Interviewer: The target is the bacterial phosphohistidine phosphatase SixA: MNLYLMQHGACLPQEVNSNQPLSPVGQSQMIATAQAMRVMGLWFDALLTSPRSAAVQTSRIVAEGLGYAASSVTAFAGLEPGVSIKICLEELRVCERYQSVFLCGELPLIADLASHLLTSGPRLSLALEGGALLAIGVNSLNSRSGSLRWLLQGPQLQMIASS

The starting nanobody, numbered sequentially along its chain, is: QVQLQESGGGTVQPGGSLKLSCSAAPESFSRFELMGWFRQAPGQEREFVAGIRLADGSTYYADSVKGRFTISRDNAMNAVYLQMNSVKAEDTAVYYCAASPILLNGREPEDYAYWGQGTQVTVSS

Folding the sequences together gives this model.
């Protein structure tokens, strides 16, 4: 199966808005990123999001840009900050029969989940910025030997969106 | 660790009624997007009976139980119920409560992360 892990787009600082929704720049960034994902021919059997404001907004922009209804985006509390990787993966097993699953959330969880899937060794240092997208191939969610197929960040996604 | 507690199983006459309930701890229940009931008769696979989407309370049913069974929820008790009316001999089965933190289709057992231990319902004259 392929897992597509995304960090939500740029959001307002907590001091400005405690819910930290997408900033206007973050919204524009994620519209362009969704276009890049469309150009790449990405498709998903399931679209899962942290229930936090910026992740929900990011996921809906991505869904609509790929031709899914915004209502096809499903909240998944296992992606919230502070949830253990063990609980997240245990609950995600209901999607293991799918070929392609999109997951949008916050740091550090998105980076920690990626590191956990890719290695049983020391945690990988992944420098993820807002709107970063990783594709990881796994045979099973219990495996710690997944393959990083690619990691794309804003500049690469912007180039793809313009092609 | 998530635990679902079923109750209300037993023996009922054809045409009678029975109410099943399923509860979870508040911290578990608040994370669920789907809850549902499945049943398994001897020698058969587990089959879908009824489901509820906990965000909006919308319900859906297997064709074999439409108009006879009603799924509902009680947020104060962190529970869902299956009201079984006009029961038939073919309703005899072990009934399982199921829950998922992810809103999938909800008609397949594989859509659910958590399961109760089951409660026997027997329809006999």
């Amino acid at each position: 199966m392929n897992l597509y892990l995304m960090q939500h787009g740029a959001c307002l600082p907590q001091e400005v808005n405690s819910n930290q929704p997408l900033s206007p720049v973050g919204q524009s960034q994620m519209i362009a990123t969704a276009q890049a994902m469309r150009v790449m021919g990405l498709w998903f059997d399931a679209l899962l999001t942290s229930p936090r404001s910026a992740a929900v907004q990011t996921s809906r922009i991505v869904a609509e840009g790929l031709g899914y209804a915004a209502s096809s985006v499903t909240a998944f509390a296992g992606l919230e900050p502070g949830v253990s990787i063990k609980i997240c993966l245990e609950e995600l097993r209901v999607c293991e029969r799918y070929q392609s699953v999109f997951l949008c959330g916050e740091l550090p969880l998105i980076a920690d989940l990626a590191s956990h899937l890719l290695t049983s060794g020391p945690r990988l240092s992944l420098a993820l910025e807002g709107g970063a997208l990783l594709a990881i191939g796994v045979n099973s969610l219990n495996s710690r030997s997944g393959s990083l197929r690619w990691l794309l960040q804003g500049p690469q996604l912007q180039m793809i969106a313009s092609s | 660790q998530v635990q679902l507690q079923e109750s209300g199983g037993g023996t009922v006459q054809p045409g009678g009624s029975l109410k099943l309930s399923c509860s979870a701890a508040p911290e578990s229940f608040s994370r669920f997007e789907l809850m549902g009931w499945f049943r398994q008769a001897p020698g058969q696979e587990r089959e879908f009976v009824a489901g509820i989407r906990l965000a909006d309370g919308s319900t859906y049913y297997a064709d074999s139980v439409k108009g006879r069974f009603t799924i509902s929820r009680d947020n104060a008790m962190n529970a869902v119920y299956l009201q079984m009316n006009s029961v038939k001999a073919e309703d005899t089965a072990v009934y399982y409560c199921a829950a998922s933190p992810i809103l999938l289709n909800g008609r397949e057992p594989e859509d659910y992360a958590y399961w109760g231990q089951g409660t026997q319902v027997t329809v006999s004259s």

Designer: All the structures and outcomes here are computed predictions, and none is a measurement.

Interviewer: What happens with R31->H/P101->L in the binder?

Designer: It is a large predicted loss. At the start, R31 in CDR1 lies against the target's A77 and forms a salt bridge with its E91, while P101 in CDR3 rests on the target's F76 and E91. The variant has no reliable placement. Histidine's shorter, mostly neutral side chain or the loss of proline's rigidity could be responsible.

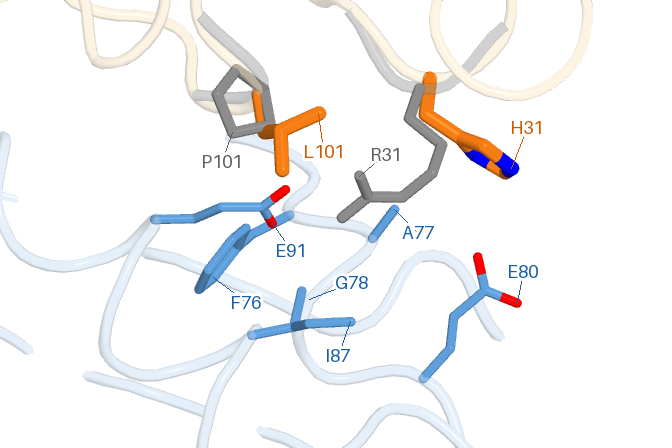
R31->H/P101->L is overlaid on the earlier pose near F76, A77 and E91, with old side chains gray, new ones orange and target residues blue. These views use one predicted model apiece and draw its polar contacts as dashes; the discussion ignores those that don't recur across predictions.

Interviewer: And E110->D/Y112->R, both in CDR3?

Designer: That pair scores far below the baseline, our best design so far. E110 has a backbone-mediated hydrogen bond to the target's R97, and Y112 only grazes its V94. With the variant's position uncertain, I can't separate the shortened acid from the lost aromatic ring.

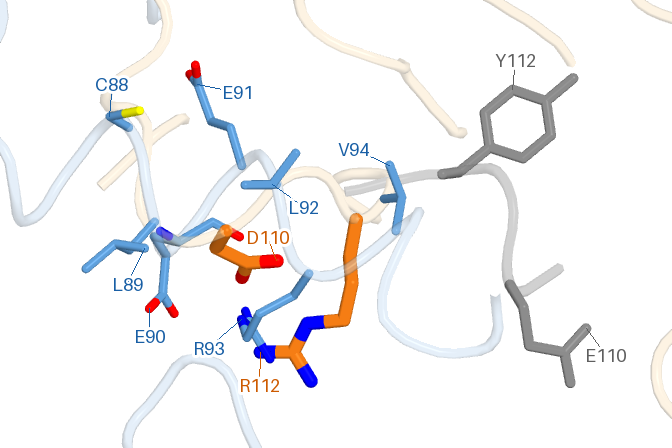
E110->D/Y112->R is overlaid on the earlier pose beside the target's E91, R93 and V94.

Interviewer: How does L104->I/Y114->L fare?

Designer: It is predicted to bind much more weakly. These CDR3 residues meet a target helix, L104 touching V94 and Y114 lying against E91 and hydrogen-bonding to it. Leucine cannot supply that bond, and isoleucine branches closer to the backbone, but no dependable pose shows which matters.

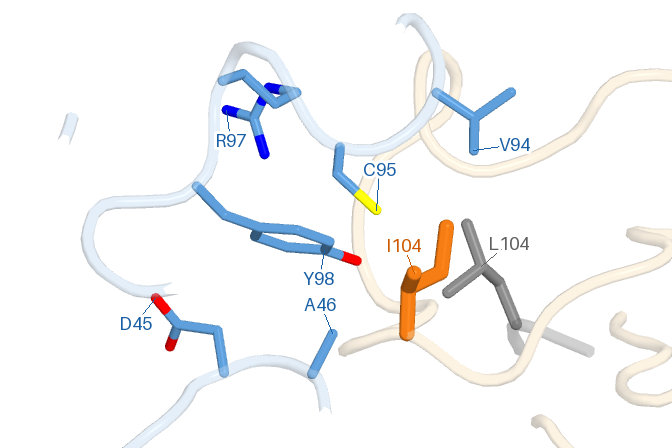
L104->I is shown near the target's V94, R97 and Y98.

Interviewer: What about L103->Y/Y114->F?

Designer: The predicted loss is large, and the binding arrangement is unresolved. L103 in CDR3 just brushes the target's T74. Phenylalanine keeps Y114's ring but lacks the hydroxyl suited to bonding with the target's E91. That may be costly, though so may the bulkier residue at 103.

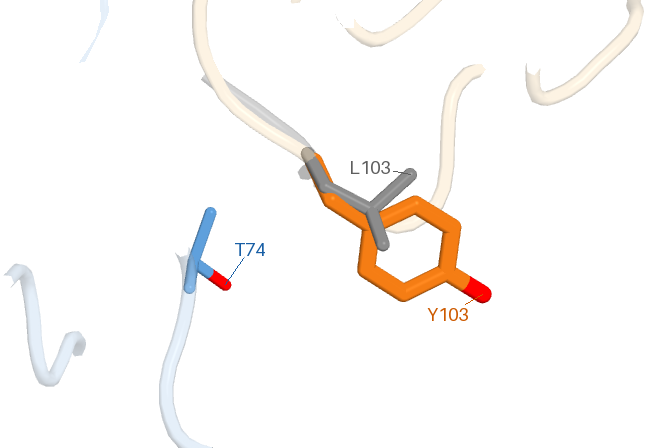
L103->Y is overlaid on the earlier pose beside the target's T74.

Interviewer: Next comes R31->K/L103->I.

Designer: Those changes are predicted to impair binding severely, leaving no trustworthy pose. Lysine keeps the charge but may not reproduce arginine's broad pairing with the target's E91. Isoleucine also reshapes the light contact with its T74, so the cause stays open.

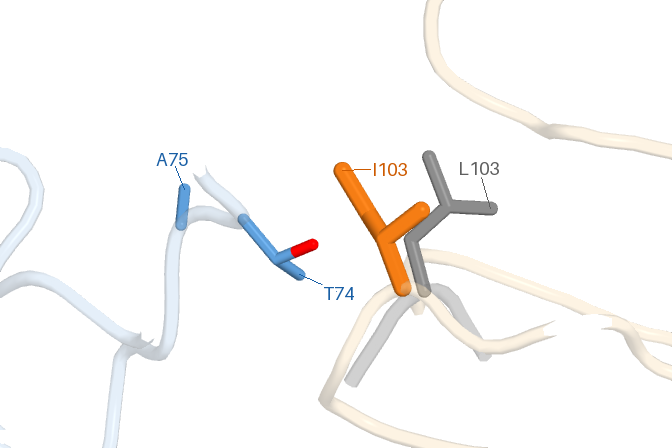
L103->I is overlaid on the earlier pose near the target's T74 and A75.

Interviewer: What does E33->F do in CDR1?

Designer: It is predicted to improve binding and becomes the baseline. Glutamate hardly reaches the target's A75, whereas phenylalanine covers A75, F76 and A77. The binder's P101 also gains a backbone-to-backbone hydrogen bond with A77. I infer that a ring suits this nonpolar stretch better than a charge and helps CDR3 settle against it.

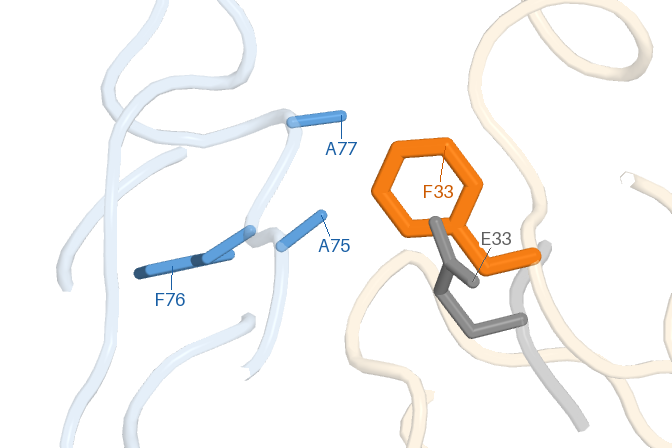
E33->F is shown with the target's A75, F76 and A77.

Interviewer: And P101->F on that baseline?

Designer: It is predicted to be strongly deleterious. Proline bonds through its backbone to the target's A77 and nestles against E91, while the phenylalanine variant cannot be placed with confidence. Proline's small, constrained ring may give the loop a shape that a larger residue disturbs.

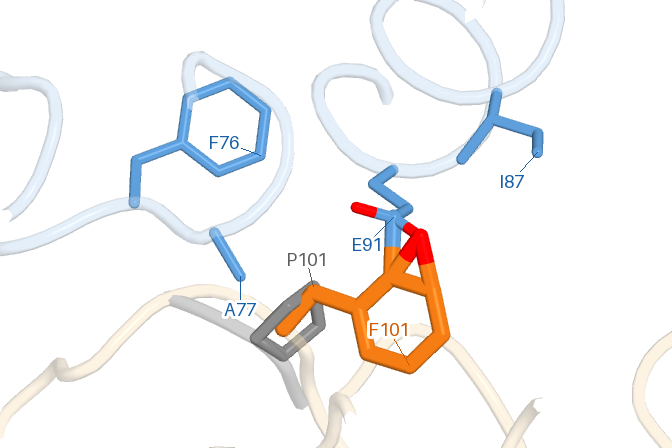
P101->F is shown among the target's F76, A77, I87 and E91.

Interviewer: How about F33->K/P101->V?

Designer: Binding is predicted to be far weaker. The pair puts a charge where F33 covers the target's A75 to A77, and removes the proline beside its E91. Either could plausibly hurt, and the new contacts are too uncertain to read.

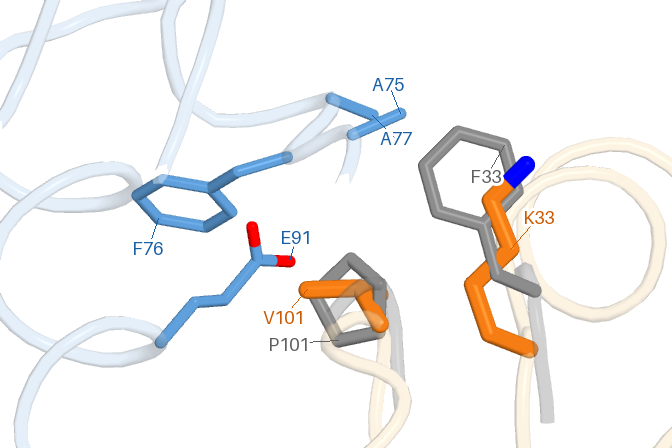
F33->K/P101->V is shown with the target's A75, F76, A77 and E91.

Interviewer: What comes of I102->T/D111->W in CDR3?

Designer: A large predicted loss, with no settled pose. I102 sits against the target's L48, F76 and V94, a hydrophobic patch spanning a strand, a loop and a helix. D111 forms a salt bridge with the target's R97. Threonine brings polarity to the patch and tryptophan removes the charge pairing, so both are suspects.

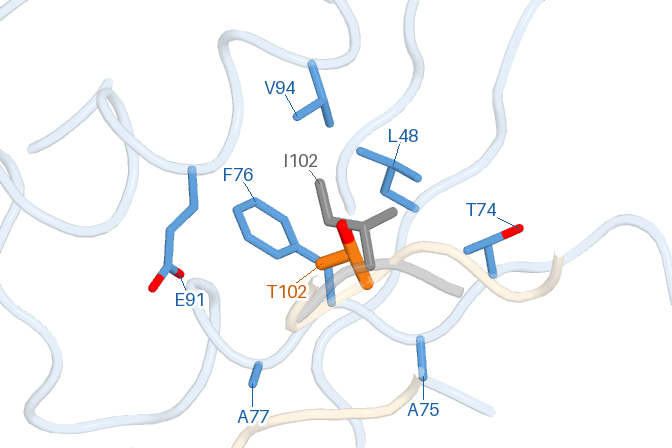
I102->T is overlaid on the earlier pose near the target's L48, F76 and V94.

Interviewer: Then R53->K/L103->N?

Designer: This scores above the baseline, and both changes carry forward. Position 53 in CDR2 has no lasting target contact with either residue. Leucine at 103 only skims the target's T74 and A75, while asparagine makes a backbone-to-backbone hydrogen bond with A75, although L104 loses its contact with the target's V94. Asparagine may favor a loop shape that allows the bond, but this round doesn't isolate its contribution.

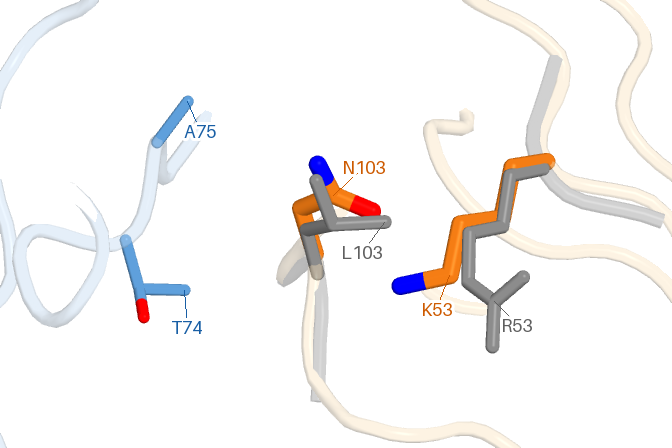
R53->K/L103->N is shown with the target's T74 and A75.

Interviewer: What is the result of F33->M/N103->M?

Designer: It is predicted to impair binding. M33 only grazes the target's A75, M103 only grazes its T74, and the backbone bonds to A75 and A77 both disappear. The binder's I102 and L104 regain contact with the target's L48 and V94 respectively, which apparently doesn't compensate.

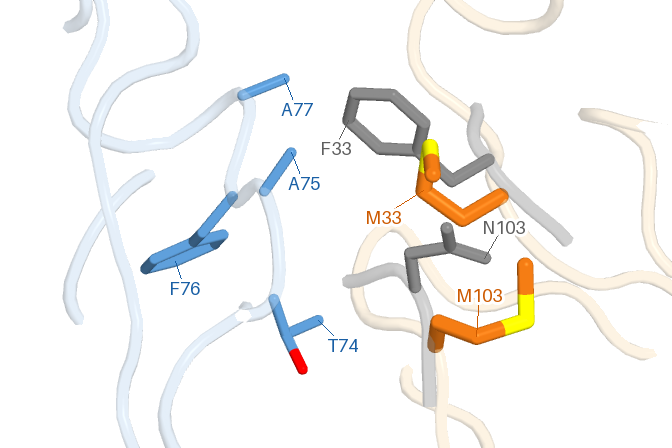
F33->M/N103->M is shown along the target's T74 to A77.

Interviewer: And A55->K/I102->V?

Designer: That is a predicted gain and the new baseline. Neither residue at 55 in CDR2 holds a steady contact. Valine keeps isoleucine's contacts with the target's F76 and V94, and L104 returns to V94. The smaller side chain may let the loop sit more closely, though an indirect effect of the lysine remains possible.

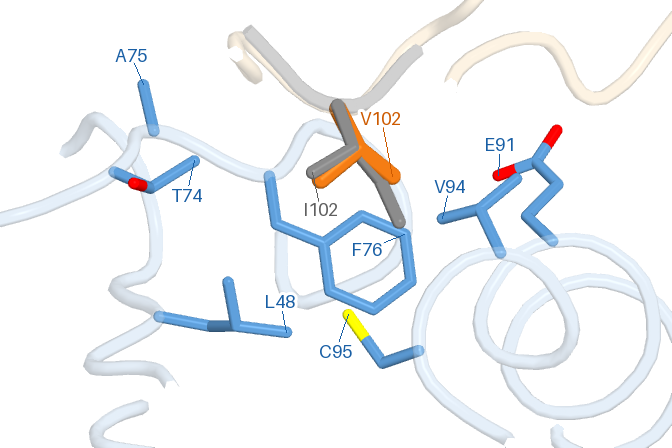
I102->V is shown near the target's L48, F76 and V94.

Interviewer: How does N103->G/L104->P turn out?

Designer: It scores far below the baseline, without a credible pose. N103 rests on the target's A75 and bonds to its backbone, and L104 lies against its T74 and V94. Flexible glycine beside restrictive proline probably reshapes this segment, besides removing side-chain surface.

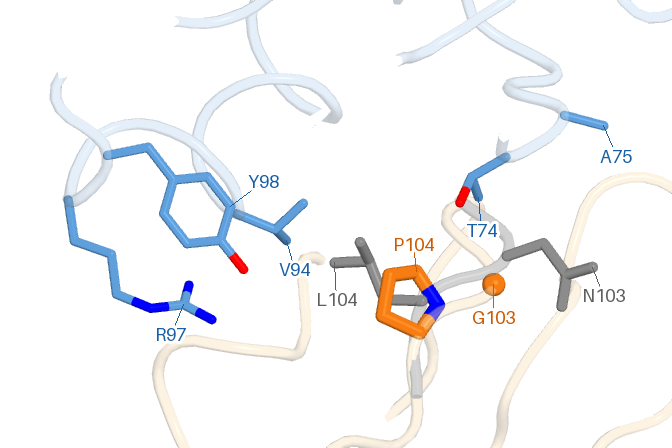
N103->G/L104->P is shown near the target's T74, A75 and V94.

Interviewer: What about P101->Y?

Designer: The design is predicted to bind much more weakly. Tyrosine keeps the backbone bond to the target's A77 and the contact with E91, and also leans on A77. The binder's R31 gains a hydrogen bond to A77's backbone, but Y114 loses its bond to E91. As with phenylalanine, a large ring may disturb the local fit despite any added contacts.

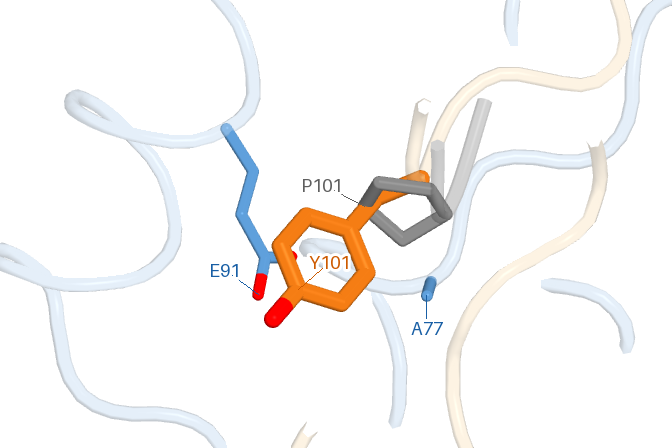
P101->Y is shown with the target's A77 and E91.

Interviewer: And S100->D in CDR3?

Designer: It is predicted to be highly deleterious, and the variant's placement is unreliable. Serine makes only glancing contact with the target's V94, which explains little. A larger, charged side chain may be hard to accommodate beside that hydrophobic residue.

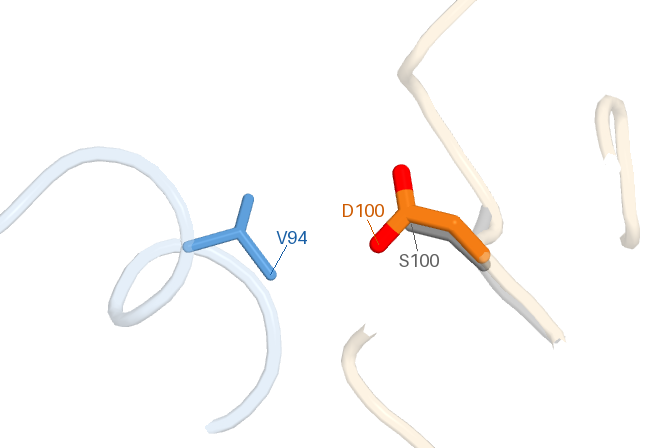
S100->D is overlaid on the earlier pose beside the target's V94.

Interviewer: What follows from F33->N/Y114->T?

Designer: The pair brings a large predicted loss. F33 spans the target's P51, A75, F76 and A77, whereas asparagine scarcely reaches A75. Threonine at 114 gives up the hydrogen bond and packing with the target's E91, so a hydroxyl without tyrosine's reach seems insufficient. The backbone bonds from P101 and N103 vanish too, and the changes can't be judged separately.

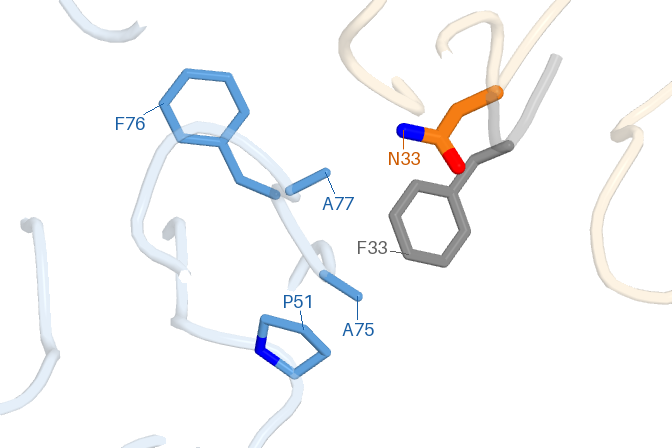
F33->N is shown with the target's P51, A75, F76 and A77.

Interviewer: How does V102->I/N103->A compare?

Designer: It scores below the baseline. Isoleucine keeps the target's F76 and reaches L48 but leaves V94, and the binder's P101 picks up F76. Alanine merely brushes the target's T74 and A75, without the backbone bond. This fits a role for asparagine in shaping the loop, though position 102 may contribute as well.

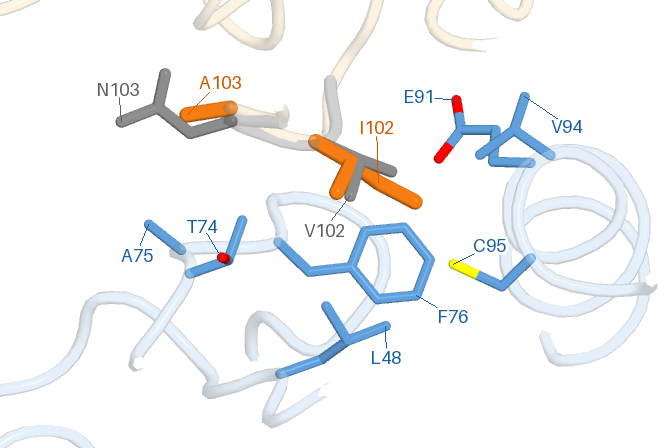
V102->I/N103->A is shown among the target's L48, T74, A75, F76 and V94.

Interviewer: And Y112->I?

Designer: That change is predicted to impair binding greatly. Both residues make only marginal contact with the target's V94, so the contacts don't explain it. Tyrosine might support the fold of CDR3, but that is conjecture.

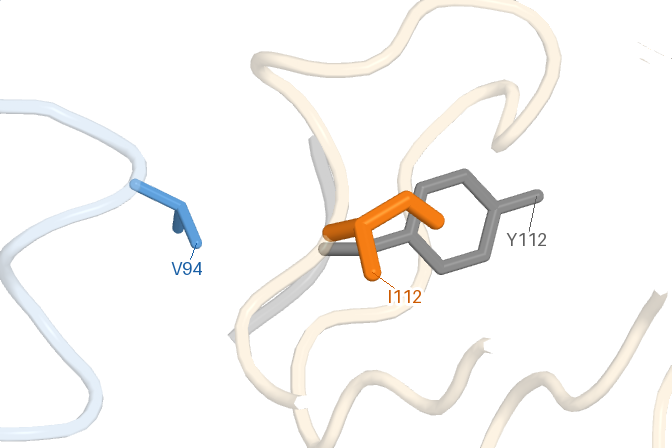
Y112->I is shown beside the target's V94.

Interviewer: Which design comes out best overall?

Designer: The one carrying E33->F/R53->K/A55->K/I102->V/L103->N. It scores far above the start and has a confidently predicted interface. Its sequence is: QVQLQESGGGTVQPGGSLKLSCSAAPESFSRFFLMGWFRQAPGQEREFVAGIKLKDGSTYYADSVKGRFTISRDNAMNAVYLQMNSVKAEDTAVYYCAASPVNLNGREPEDYAYWGQGTQVTVSS

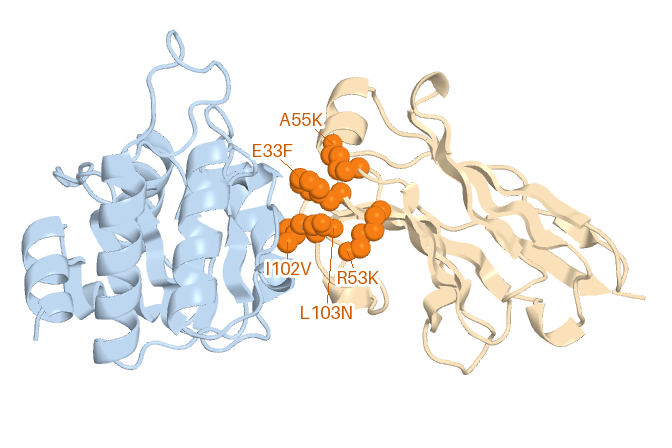
The final complex has the target in pale blue, the binder in pale orange and the side chains that differ from the start as orange spheres.

Interviewer: So what does this target want from a binder?

Designer: The predictions favor an aromatic ring at binder position 33, covering the target's P51 and A75 to A77. Phenylalanine there is the only gain traced to a single change. They also favor a CDR3 that pairs its backbone with the target's, through P101 to A77 and N103 to A75. Beside these, a compact hydrophobic V102 meets the target's F76 and V94, and L104 meets its T74 and V94.

The favored designs also give the target's charges partners: R31 and Y114 for E91, and E110 and D111 for R97. Those binder residues change only in paired rounds, so their individual importance is less certain, as is any benefit from the lysines at 53 and 55.

The predictions argue most directly against large rings at 101, aspartate at 100 and isoleucine at 112, even though the last two positions hardly touch the target. Paired rounds add caution about polar residues at 33 or 102, about replacing N103, and about removing the partners of the target's E91 and R97.